The target was a DUF2948 family protein from Alphaproteobacteria.

Target sequence: MNDRQKLAALDLADLTVLSSLLQDATVLVGDMGYDAEAEQFMLVAARFITEDDHNRRRLMGVNIDGVKRARRYGIDLNRKEDVLSLLSVTFSGMSVDLTFSGDAMLTLETDQIRVFAADLDEGWVTGFQPSHNSD

Starting nanobody, numbered sequentially along the chain: EVQLVESGGGQVETGGSLRLSCQASGSVSRISLMAWFRQRPGKEREFVATILIGNGSATYGSSVKGRFTISRDNAKSTVYLQMNSLKPEDTAVYYCYAFYGRGESWGQGTQVTVSS

Folding the sequences together gives this model.
């Protein structure tokens, strides 16, 4: 992986960059989770590789720290194969909010921005492959 | 603050199997996912497999899907890589990786050699 992206978002400007990187990423419902003891929310997203003219996607691990409570709206956690399209990652002063298509949303209660992300695979061309390499 | 120790590497014939282990220590409750990467001779480090710690969901690199399986034992803070149907091109140093909070950790690596 000679073009592997890693970034941390620690303020609103950083979060805006991360949100752009993850725009239209697909997230499998089964690939997200909250660890209340660690106060961490995590997900894996298949993001576009915007540096690549081949319309490729790549898996990115995303970890949000300091999450006191995670709330979901419009997401059925029992439907682990459901795929969500991530539209934005924003901060309200009291939560980091992940907005998905179809009015789905995750509200991650925290008073600070502490998000770390790293690419996890070599990527694939969209349009003829599954959006995830799970299983 | 997280240390990773790999084990289980060695020499095996084409078509054979090996199981790698990676034990995490230190601030293990902060780990959100673990992964295996590998570095083949003369090549850059490449992704092999990832597992989410919270729900056990796994993803795989295209060259190993269907042959390799990542799994974990939460009680032992350990992840495994079961490698089946090994090929000479799987010869590499295999690195354990942990992603947590504002950081990441790498293991020292374990050598896997697949002979023809």
């Amino acid at each position: 992986m000679n073009d592997r992206q890693k970034l941390a978002a620690l303020d609103l400007a950083d979060l805006t960059v991360l949100s752009s990187l993850l725009q239209d990423a697909t997230v499998l419902v089964g690939d997200m989770g909250y660890d209340a003891e660690a106060e961490q929310f995590m997900l894996v997203a298949a993001r576009f590789i915007t540096e690549d003219d081949h319309n490729r996607r790549r898996l990115m691990g995303v970890n949000i720290d300091g999450v006191k409570r995670a709330r979901r709206y419009g997401i059925d956690l029992n439907r682990k194969e459901d795929v969500l399209s991530l539209l934005s990652v924003t901060f309200s002063g009291m939560s980091v909010d992940l907005t998905f298509s179809g009015d789905a949303m995750l509200t991650l209660e925290t008073d600070q921005i502490r998000v770390f992300a790293a690419d996890l695979d070599e990527g694939w061309v969209t349009g003829f492959q599954p959006s995830h390499n799970s299983d | 603050e997280v240390q990773l120790v790999e084990s289980g590497g060695g020499q095996v014939e084409t078509g054979g199997s090996l199981r790698l282990s990676c034990q995490a220590s230190g601030s293990v409750s902060r780990i959100s996912l673990m992964a295996w990467f590998r570095q083949r001779p003369g090549k850059e480090r490449e992704f092999v497999a990832t597992i989410l710690i919270g729900n056990g969901s796994a993803t795989y690199g295209s060259s190993v899907k269907g042959r390799f399986t990542i799994s974990r034992d939460n009680a032992k803070s350990t992840v495994y890589l079961q490698m089946n149907s090994l090929k000479p091109e799987d010869t590499a140093v295999y690195y354990c990786y942990a992603f947590y909070g504002r950081g990441e950790s790498w293991g020292q690596g374990t050598q896997v050699t697949v002979s023809s």

Every structure and outcome described here was predicted by computer, and none was measured.

## Variant 1: positions 33 and 99

The binder received isoleucine in place of Leu33 in CDR1 and leucine in place of Phe99 in CDR3. Leu33 had rested against the target's Leu120, while Phe99 had covered its Gly61, Val62, Asn63 and Ala117.

Carrying these mutations, the binder was predicted to attach far more firmly, and the variant became the current lead. Ile33 and Leu99 both met the target's Gly61, Leu99 also reached Phe116, and the binder's Leu52 gained contact with Met32 and Met42. Glycine leaves a strand's surface exposed, and the new pair may have fitted it more closely.

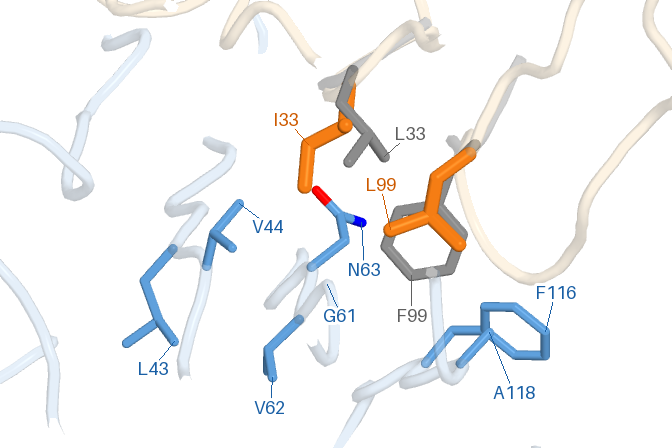
Isoleucine in place of Leu33 and leucine in place of Phe99 near target Gly61, Asn63 and Phe116, with old side chains gray, new ones orange and target residues blue. Each close-up shows one of several predicted models, with close polar atoms joined by dashes; the text follows the consensus of the predictions, so the two can differ.

## Variant 2: positions 52 and 57

CDR2 took methionine in place of Leu52 and threonine in place of Ser57. Leu52 had touched the target's Asp31, Met32, Met42 and Val44, and Ser57 had hydrogen-bonded to its Asp31 and Gly30 backbone.

The predicted effect was a much looser hold, so the current lead stayed. Met52 missed Val44, Thr57 lost the Asp31 bond, and two CDR1 contacts disappeared. Either mutation could have unsettled the fit.

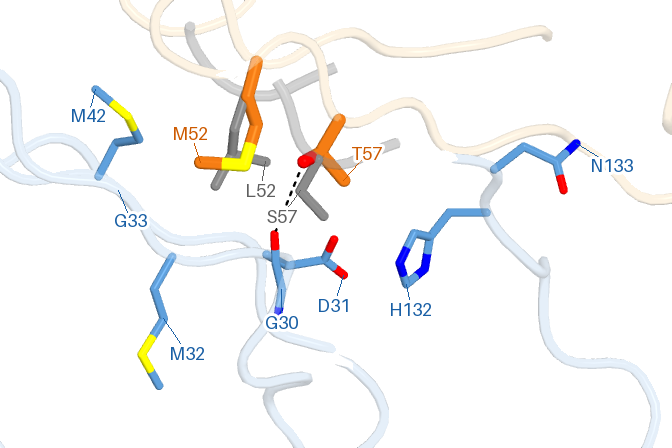
Methionine in place of Leu52 and threonine in place of Ser57, with target Gly30, Asp31, Met32 and Met42.

## Variant 3: positions 100 and 102

CDR3 took arginine in place of Tyr100 and asparagine in place of Arg102. Tyr100 had made no lasting contact, and Arg102 had sat near the target's Arg114.

This variant was predicted to bind better and became the current lead. Both new residues only brushed the target's Phe116, and Arg100 also grazed Asn63. Relief of the repulsion between Arg102 and Arg114 was a plausible reason, although neither mutation was tried alone.

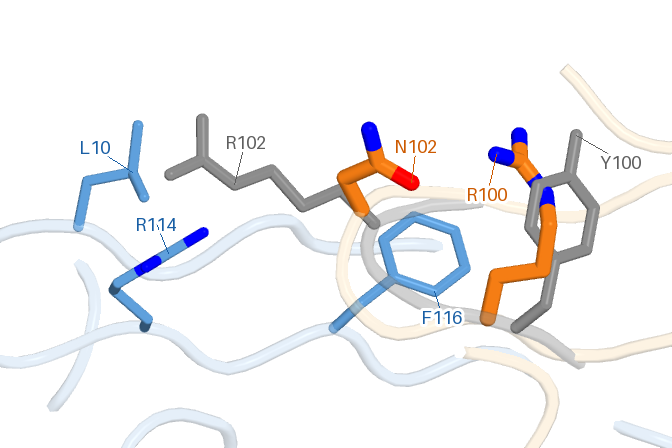
Arginine in place of Tyr100 and asparagine in place of Arg102, with target Arg114 and Phe116.

## Variant 4: positions 33 and 52

The binder received leucine in place of Ile33, which had met the target's Gly61, and phenylalanine in place of Leu52, which had touched its Asp31, Met32 and Met42.

For predicted binding, the pair was strongly detrimental and was dropped. Leu33 moved to Met42, while Phe52 added the target's Leu43 and Val44. Broader contact did not mean better fit, perhaps because the rigid ring was too bulky here.

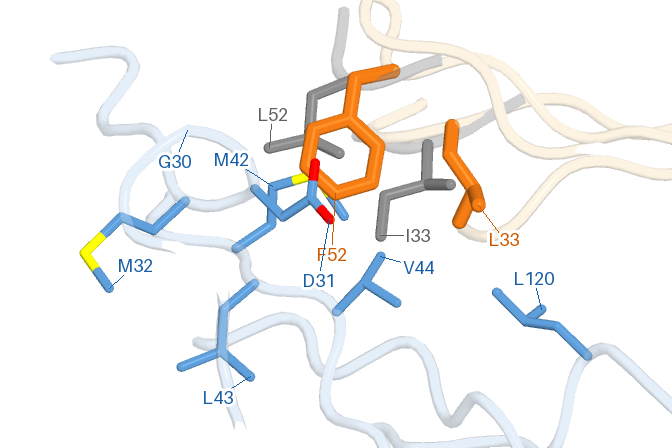
Leucine in place of Ile33 and phenylalanine in place of Leu52, with target Met42, Leu43 and Val44.

## Variant 5: positions 58 and 103

This variant had isoleucine in place of Ala58 in CDR2 and serine in place of Gly103 in CDR3. Ala58's backbone had hydrogen-bonded to the target's His132, and Gly103 had grazed its Phe116.

With these mutations, the binder was expected to attach far less firmly, and neither was kept. No reliable bound arrangement emerged, so contacts could not explain the loss. CDR3 may have needed the backbone freedom of glycine.

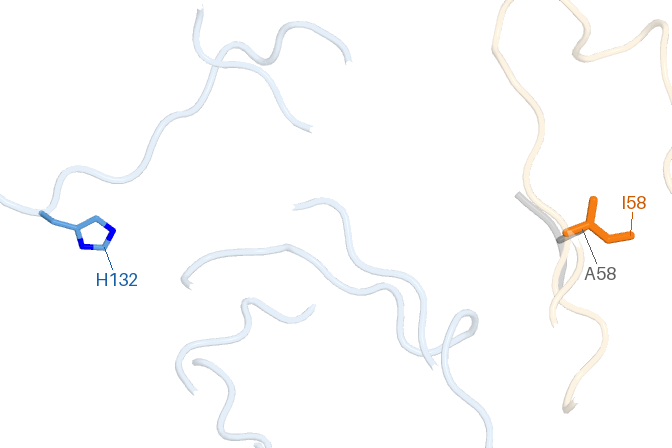
Isoleucine in place of Ala58, beside target His132.

## Variant 6: positions 33 and 55

The binder received leucine in place of Ile33, which had met the target's Gly61, and leucine in place of Asn55, which had hydrogen-bonded from CDR2 to the target backbone at Gly30 and Met32.

The modelled hold became much looser, and the current lead stood. Leu33 only skimmed the target's Val44, Gly61 and Leu120. Leu55 leaned on Met32, but a hydrocarbon side chain cannot replace an amide's hydrogen bonds, and their loss probably mattered.

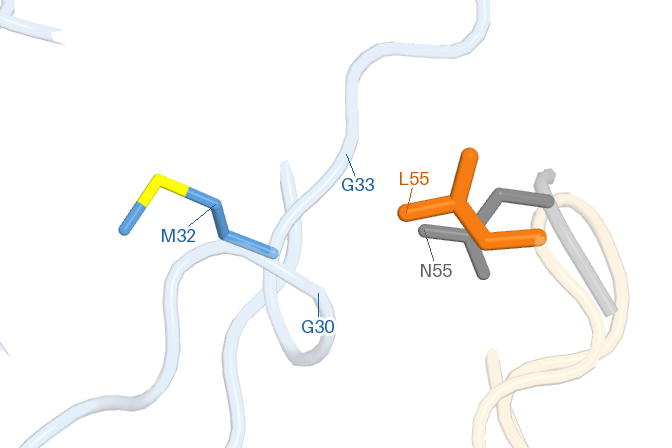
Leucine in place of Asn55, with target Gly30, Met32 and Gly33.

## Variant 7: positions 29 and 101

CDR1 took valine in place of Ser29, and CDR3 took serine in place of Gly101. Ser29 had brushed the target's Ala38 and Gln40, and Gly101 its Gln40, Asn63, Asp65 and Phe116.

The variant was predicted to bind about as well and was not adopted. Val29 made no persistent contact, while Ser101 hydrogen-bonded to Asp65. An exposed hydrogen bond often gains little, since it replaces bonds to water.

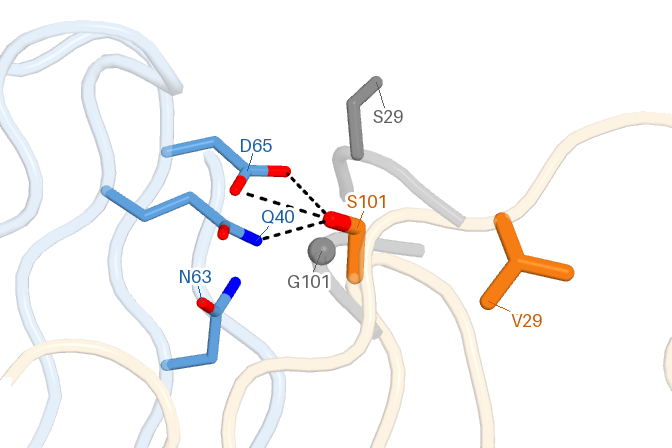
Valine in place of Ser29 and serine in place of Gly101, with target Gln40, Asn63 and Asp65.

## Variant 8: positions 101 and 103

CDR3 took isoleucine in place of both Gly101 and Gly103. Both had grazed the target's Phe116, and Gly101 also its Gln40, Asn63 and Asp65.

For computed binding, this was highly detrimental, and the current lead remained. The complex could not be modelled with confidence. Two bulky, branched residues may have crowded or stiffened the loop, and position 103 had now lost its glycine in two poor variants.

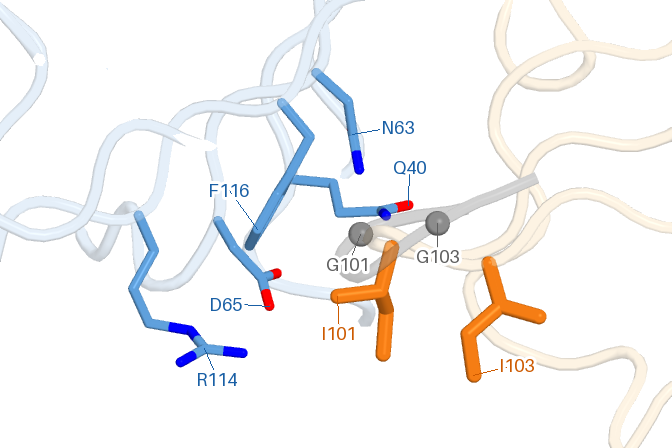
Isoleucine in place of Gly101 and Gly103, with target Asn63, Asp65 and Phe116.

## Variant 9: positions 99 and 104

CDR3 took methionine in place of Leu99 and valine in place of Glu104. Leu99 had lain against the target's Gly61, Asn63 and Phe116, and Glu104 had formed salt bridges with its Arg4 and Lys6.

So mutated, the binder was predicted to attach much less firmly, and the pair was discarded. Its placement was too uncertain to yield contacts. Valine cannot form salt bridges, a likely cost, though methionine may have contributed.

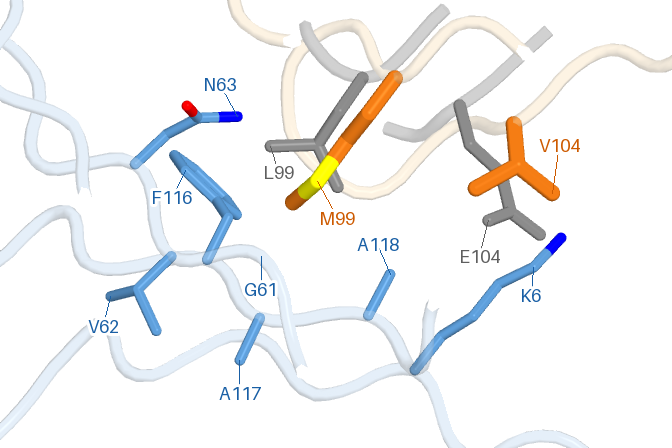
Methionine in place of Leu99 and valine in place of Glu104, with target Lys6, Gly61 and Phe116.

## Variant 10: positions 52 and 54

CDR2 took isoleucine in place of Leu52 and valine in place of Gly54. Leu52 had touched the target's Asp31, Met32 and Met42, while Gly54 had only skimmed Met42.

The predicted hold became far tighter, making this the current lead. Ile52 traded Met32 for Val44, and Val54 settled against the target's Gly33, Asp35 and Met42. The binder's Thr50 also gained contact with Leu120, and its Thr59 with His132. Valine probably filled vacant space over the strands, although its share could not be separated from isoleucine's.

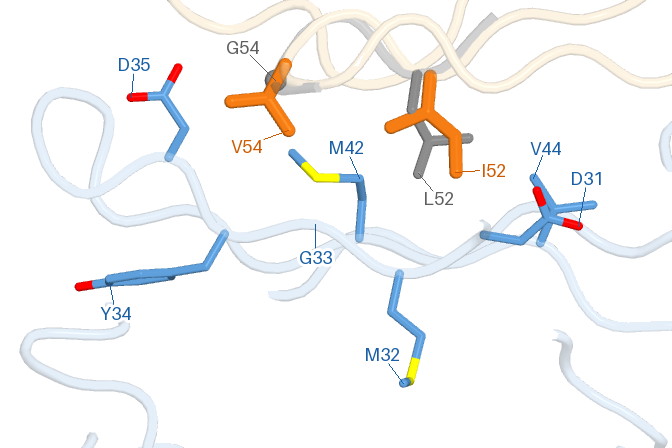
Isoleucine in place of Leu52 and valine in place of Gly54, with target Gly33, Asp35, Met42 and Val44.

## Variant 11: positions 29 and 57

The binder received glycine in place of Ser29, which had brushed the target's Ala38 and Gln40, and aspartate in place of Ser57, which had hydrogen-bonded to its Gly30 backbone and Asp31.

This variant was predicted to bind worse and was set aside. Gly29 kept the same light contacts. Asp57 gained a salt bridge to the target's Lys80 but lost both hydrogen bonds, and the binder's Asn55 lost its bond to Gly30. As with threonine, replacing Ser57 appeared to disturb a closely fitted polar network.

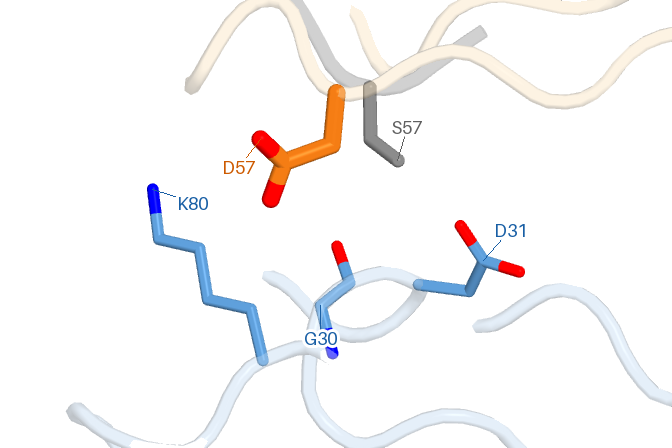
Aspartate in place of Ser57, with target Gly30, Asp31 and Lys80.

## Variant 12: positions 31 and 59

CDR1 took methionine in place of Ile31, which had grazed the target's Gln40. CDR2 took leucine in place of Thr59, which had touched the target's Leu59, Pro130 and His132 and hydrogen-bonded to the last.

For predicted binding, the pair was neutral, and the current lead was retained. Met31 found no regular partner. The new leucine lay against the target's Val44, Ser131 and His132, so nonpolar contact may have offset the lost hydrogen bond.

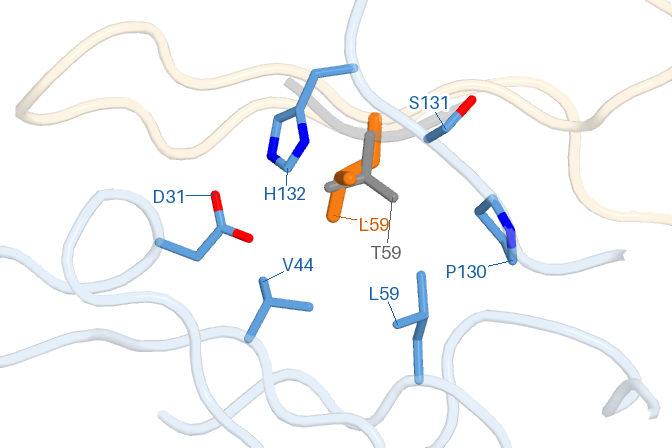
Leucine in place of Thr59, with target Val44, Ser131 and His132.

## Variant 13: positions 30 and 33

CDR1 took lysine in place of Arg30 and leucine in place of Ile33. Arg30 had formed a backbone hydrogen bond to the target's Gln40 and a salt bridge to Asp65, while lying near the like-charged Arg114. Ile33 had touched the target's Met42 and Gly61.

Carrying both, the binder was expected to attach about as firmly, and neither was adopted. Lys30 kept the Gln40 bond and exchanged the salt bridge for a hydrogen bond to the target's Ala38 backbone. Leu33 touched Met42 and Leu120. Leucine thus seemed tolerable here, which pointed toward Phe52 and Leu55 as the larger problems in variants 4 and 6.

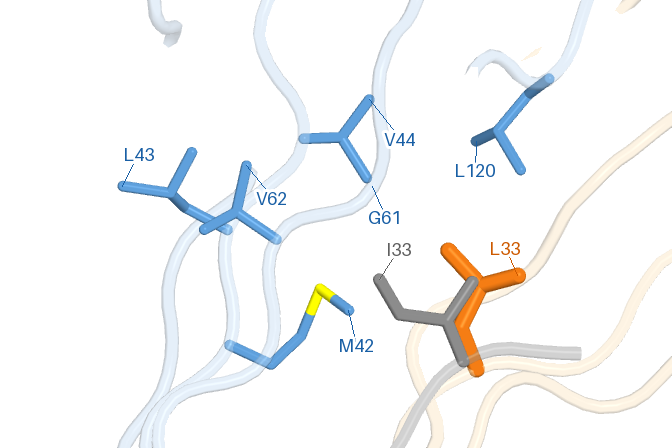
Leucine in place of Ile33, with target Met42, Gly61 and Leu120.

## Variant 14: positions 99 and 101

CDR3 took proline in place of Leu99, which had met the target's Gly61 and Phe116, and glutamine in place of Gly101, which had brushed its Gln40, Asn63, Asp65 and Phe116.

The computed hold was much looser, leaving the current lead unchanged. No trustworthy binding position was found. Proline may have distorted the loop, or glutamine may have been too large where serine had fitted.

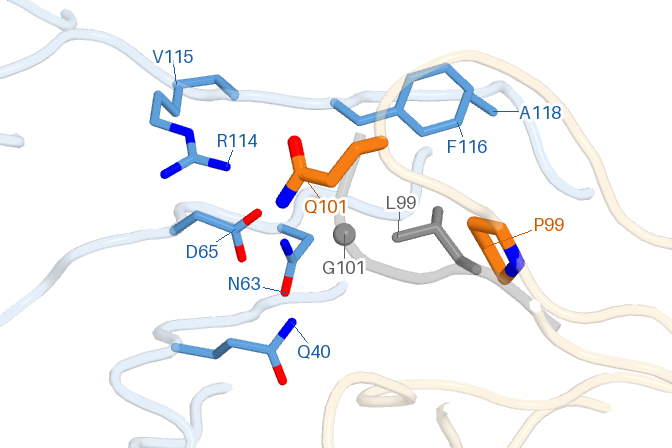
Proline in place of Leu99 and glutamine in place of Gly101, overlaid on the current lead's pose near target Asn63, Asp65 and Phe116.

## Variant 15: positions 33 and 52

The binder received leucine in place of Ile33, which had touched the target's Met42 and Gly61, and arginine in place of Ile52, which had touched its Asp31, Met42 and Val44.

The variant was predicted to bind far worse and was dropped. It had no dependable bound structure. Since Leu33 had been tolerated in variant 13, arginine was the likelier cause, putting a long, charged side chain on a largely nonpolar patch.

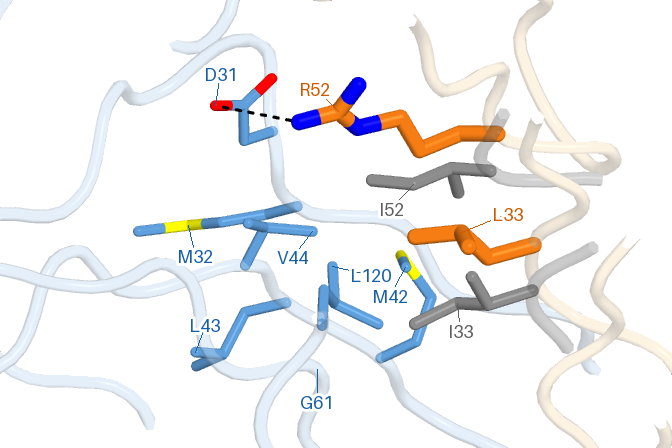
Leucine in place of Ile33 and arginine in place of Ile52, with target Asp31, Met42 and Val44.

## Variant 16: positions 30 and 97

CDR1 took alanine in place of Arg30, which had bonded to the target's Gln40 and Asp65. CDR3 took leucine in place of Tyr97, which had hydrogen-bonded to the target's Arg4 and rested against Leu120.

For modelled binding, the pair was detrimental and was not kept. Ala30 retained only the backbone bond to Gln40, Leu97 merely grazed Arg4 and Leu120, and the binder's Thr59 lost His132. Variants 12 and 13 had lost the Asp65 salt bridge without evident harm, so removing tyrosine probably cost more.

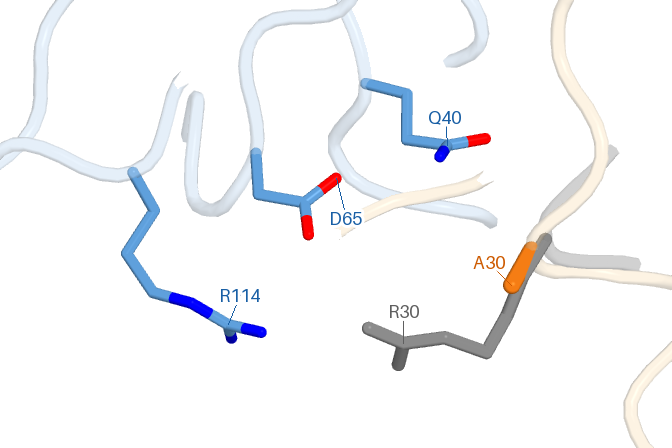
Alanine in place of Arg30, with target Gln40, Asp65 and Arg114.

## What the predictions favored

The best design was variant 10, predicted to bind far better than the start through a confidently modelled interface. Its mutations gave it Ile33, Ile52, Val54, Leu99, Arg100 and Asn102.

Final sequence: EVQLVESGGGQVETGGSLRLSCQASGSVSRISIMAWFRQRPGKEREFVATIIIVNGSATYGSSVKGRFTISRDNAKSTVYLQMNSLKPEDTAVYYCYALRGNGESWGQGTQVTVSS

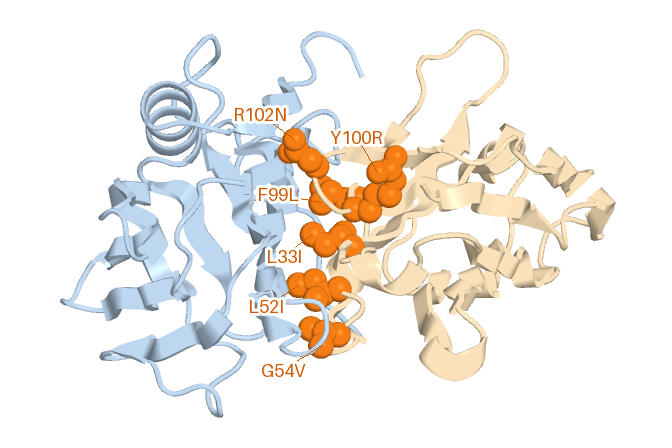
The whole final complex, with the target pale blue, the binder pale orange and side chains that differ from the start as orange spheres.

The predictions favored compact, branched, nonpolar side chains over the target's strands: binder Ile52 and Val54 around Met42, and Ile33 and Leu99 around Gly61, with Leu99 extending to Phe116. The framework's Phe37 and Phe47, never varied, lay against the target's Leu120.

Around that core, they favored specific polar partners. The binder's Asn55 and Ser57 bonded to the target's Gly30 to Met32 stretch, its Tyr97 to Arg4, and its acidic Glu104 to Arg4 and Lys6. A neutral residue at binder position 102 appeared to suit the nearby Arg114 of the target.

Because mutations came in pairs, the cautions were also inferences. The predictions argued against methionine, phenylalanine or arginine at binder position 52, proline at 99, large residues at 101, replacing Gly103, and giving up those polar partners. Binder positions 29, 31 and 59 seemed more forgiving.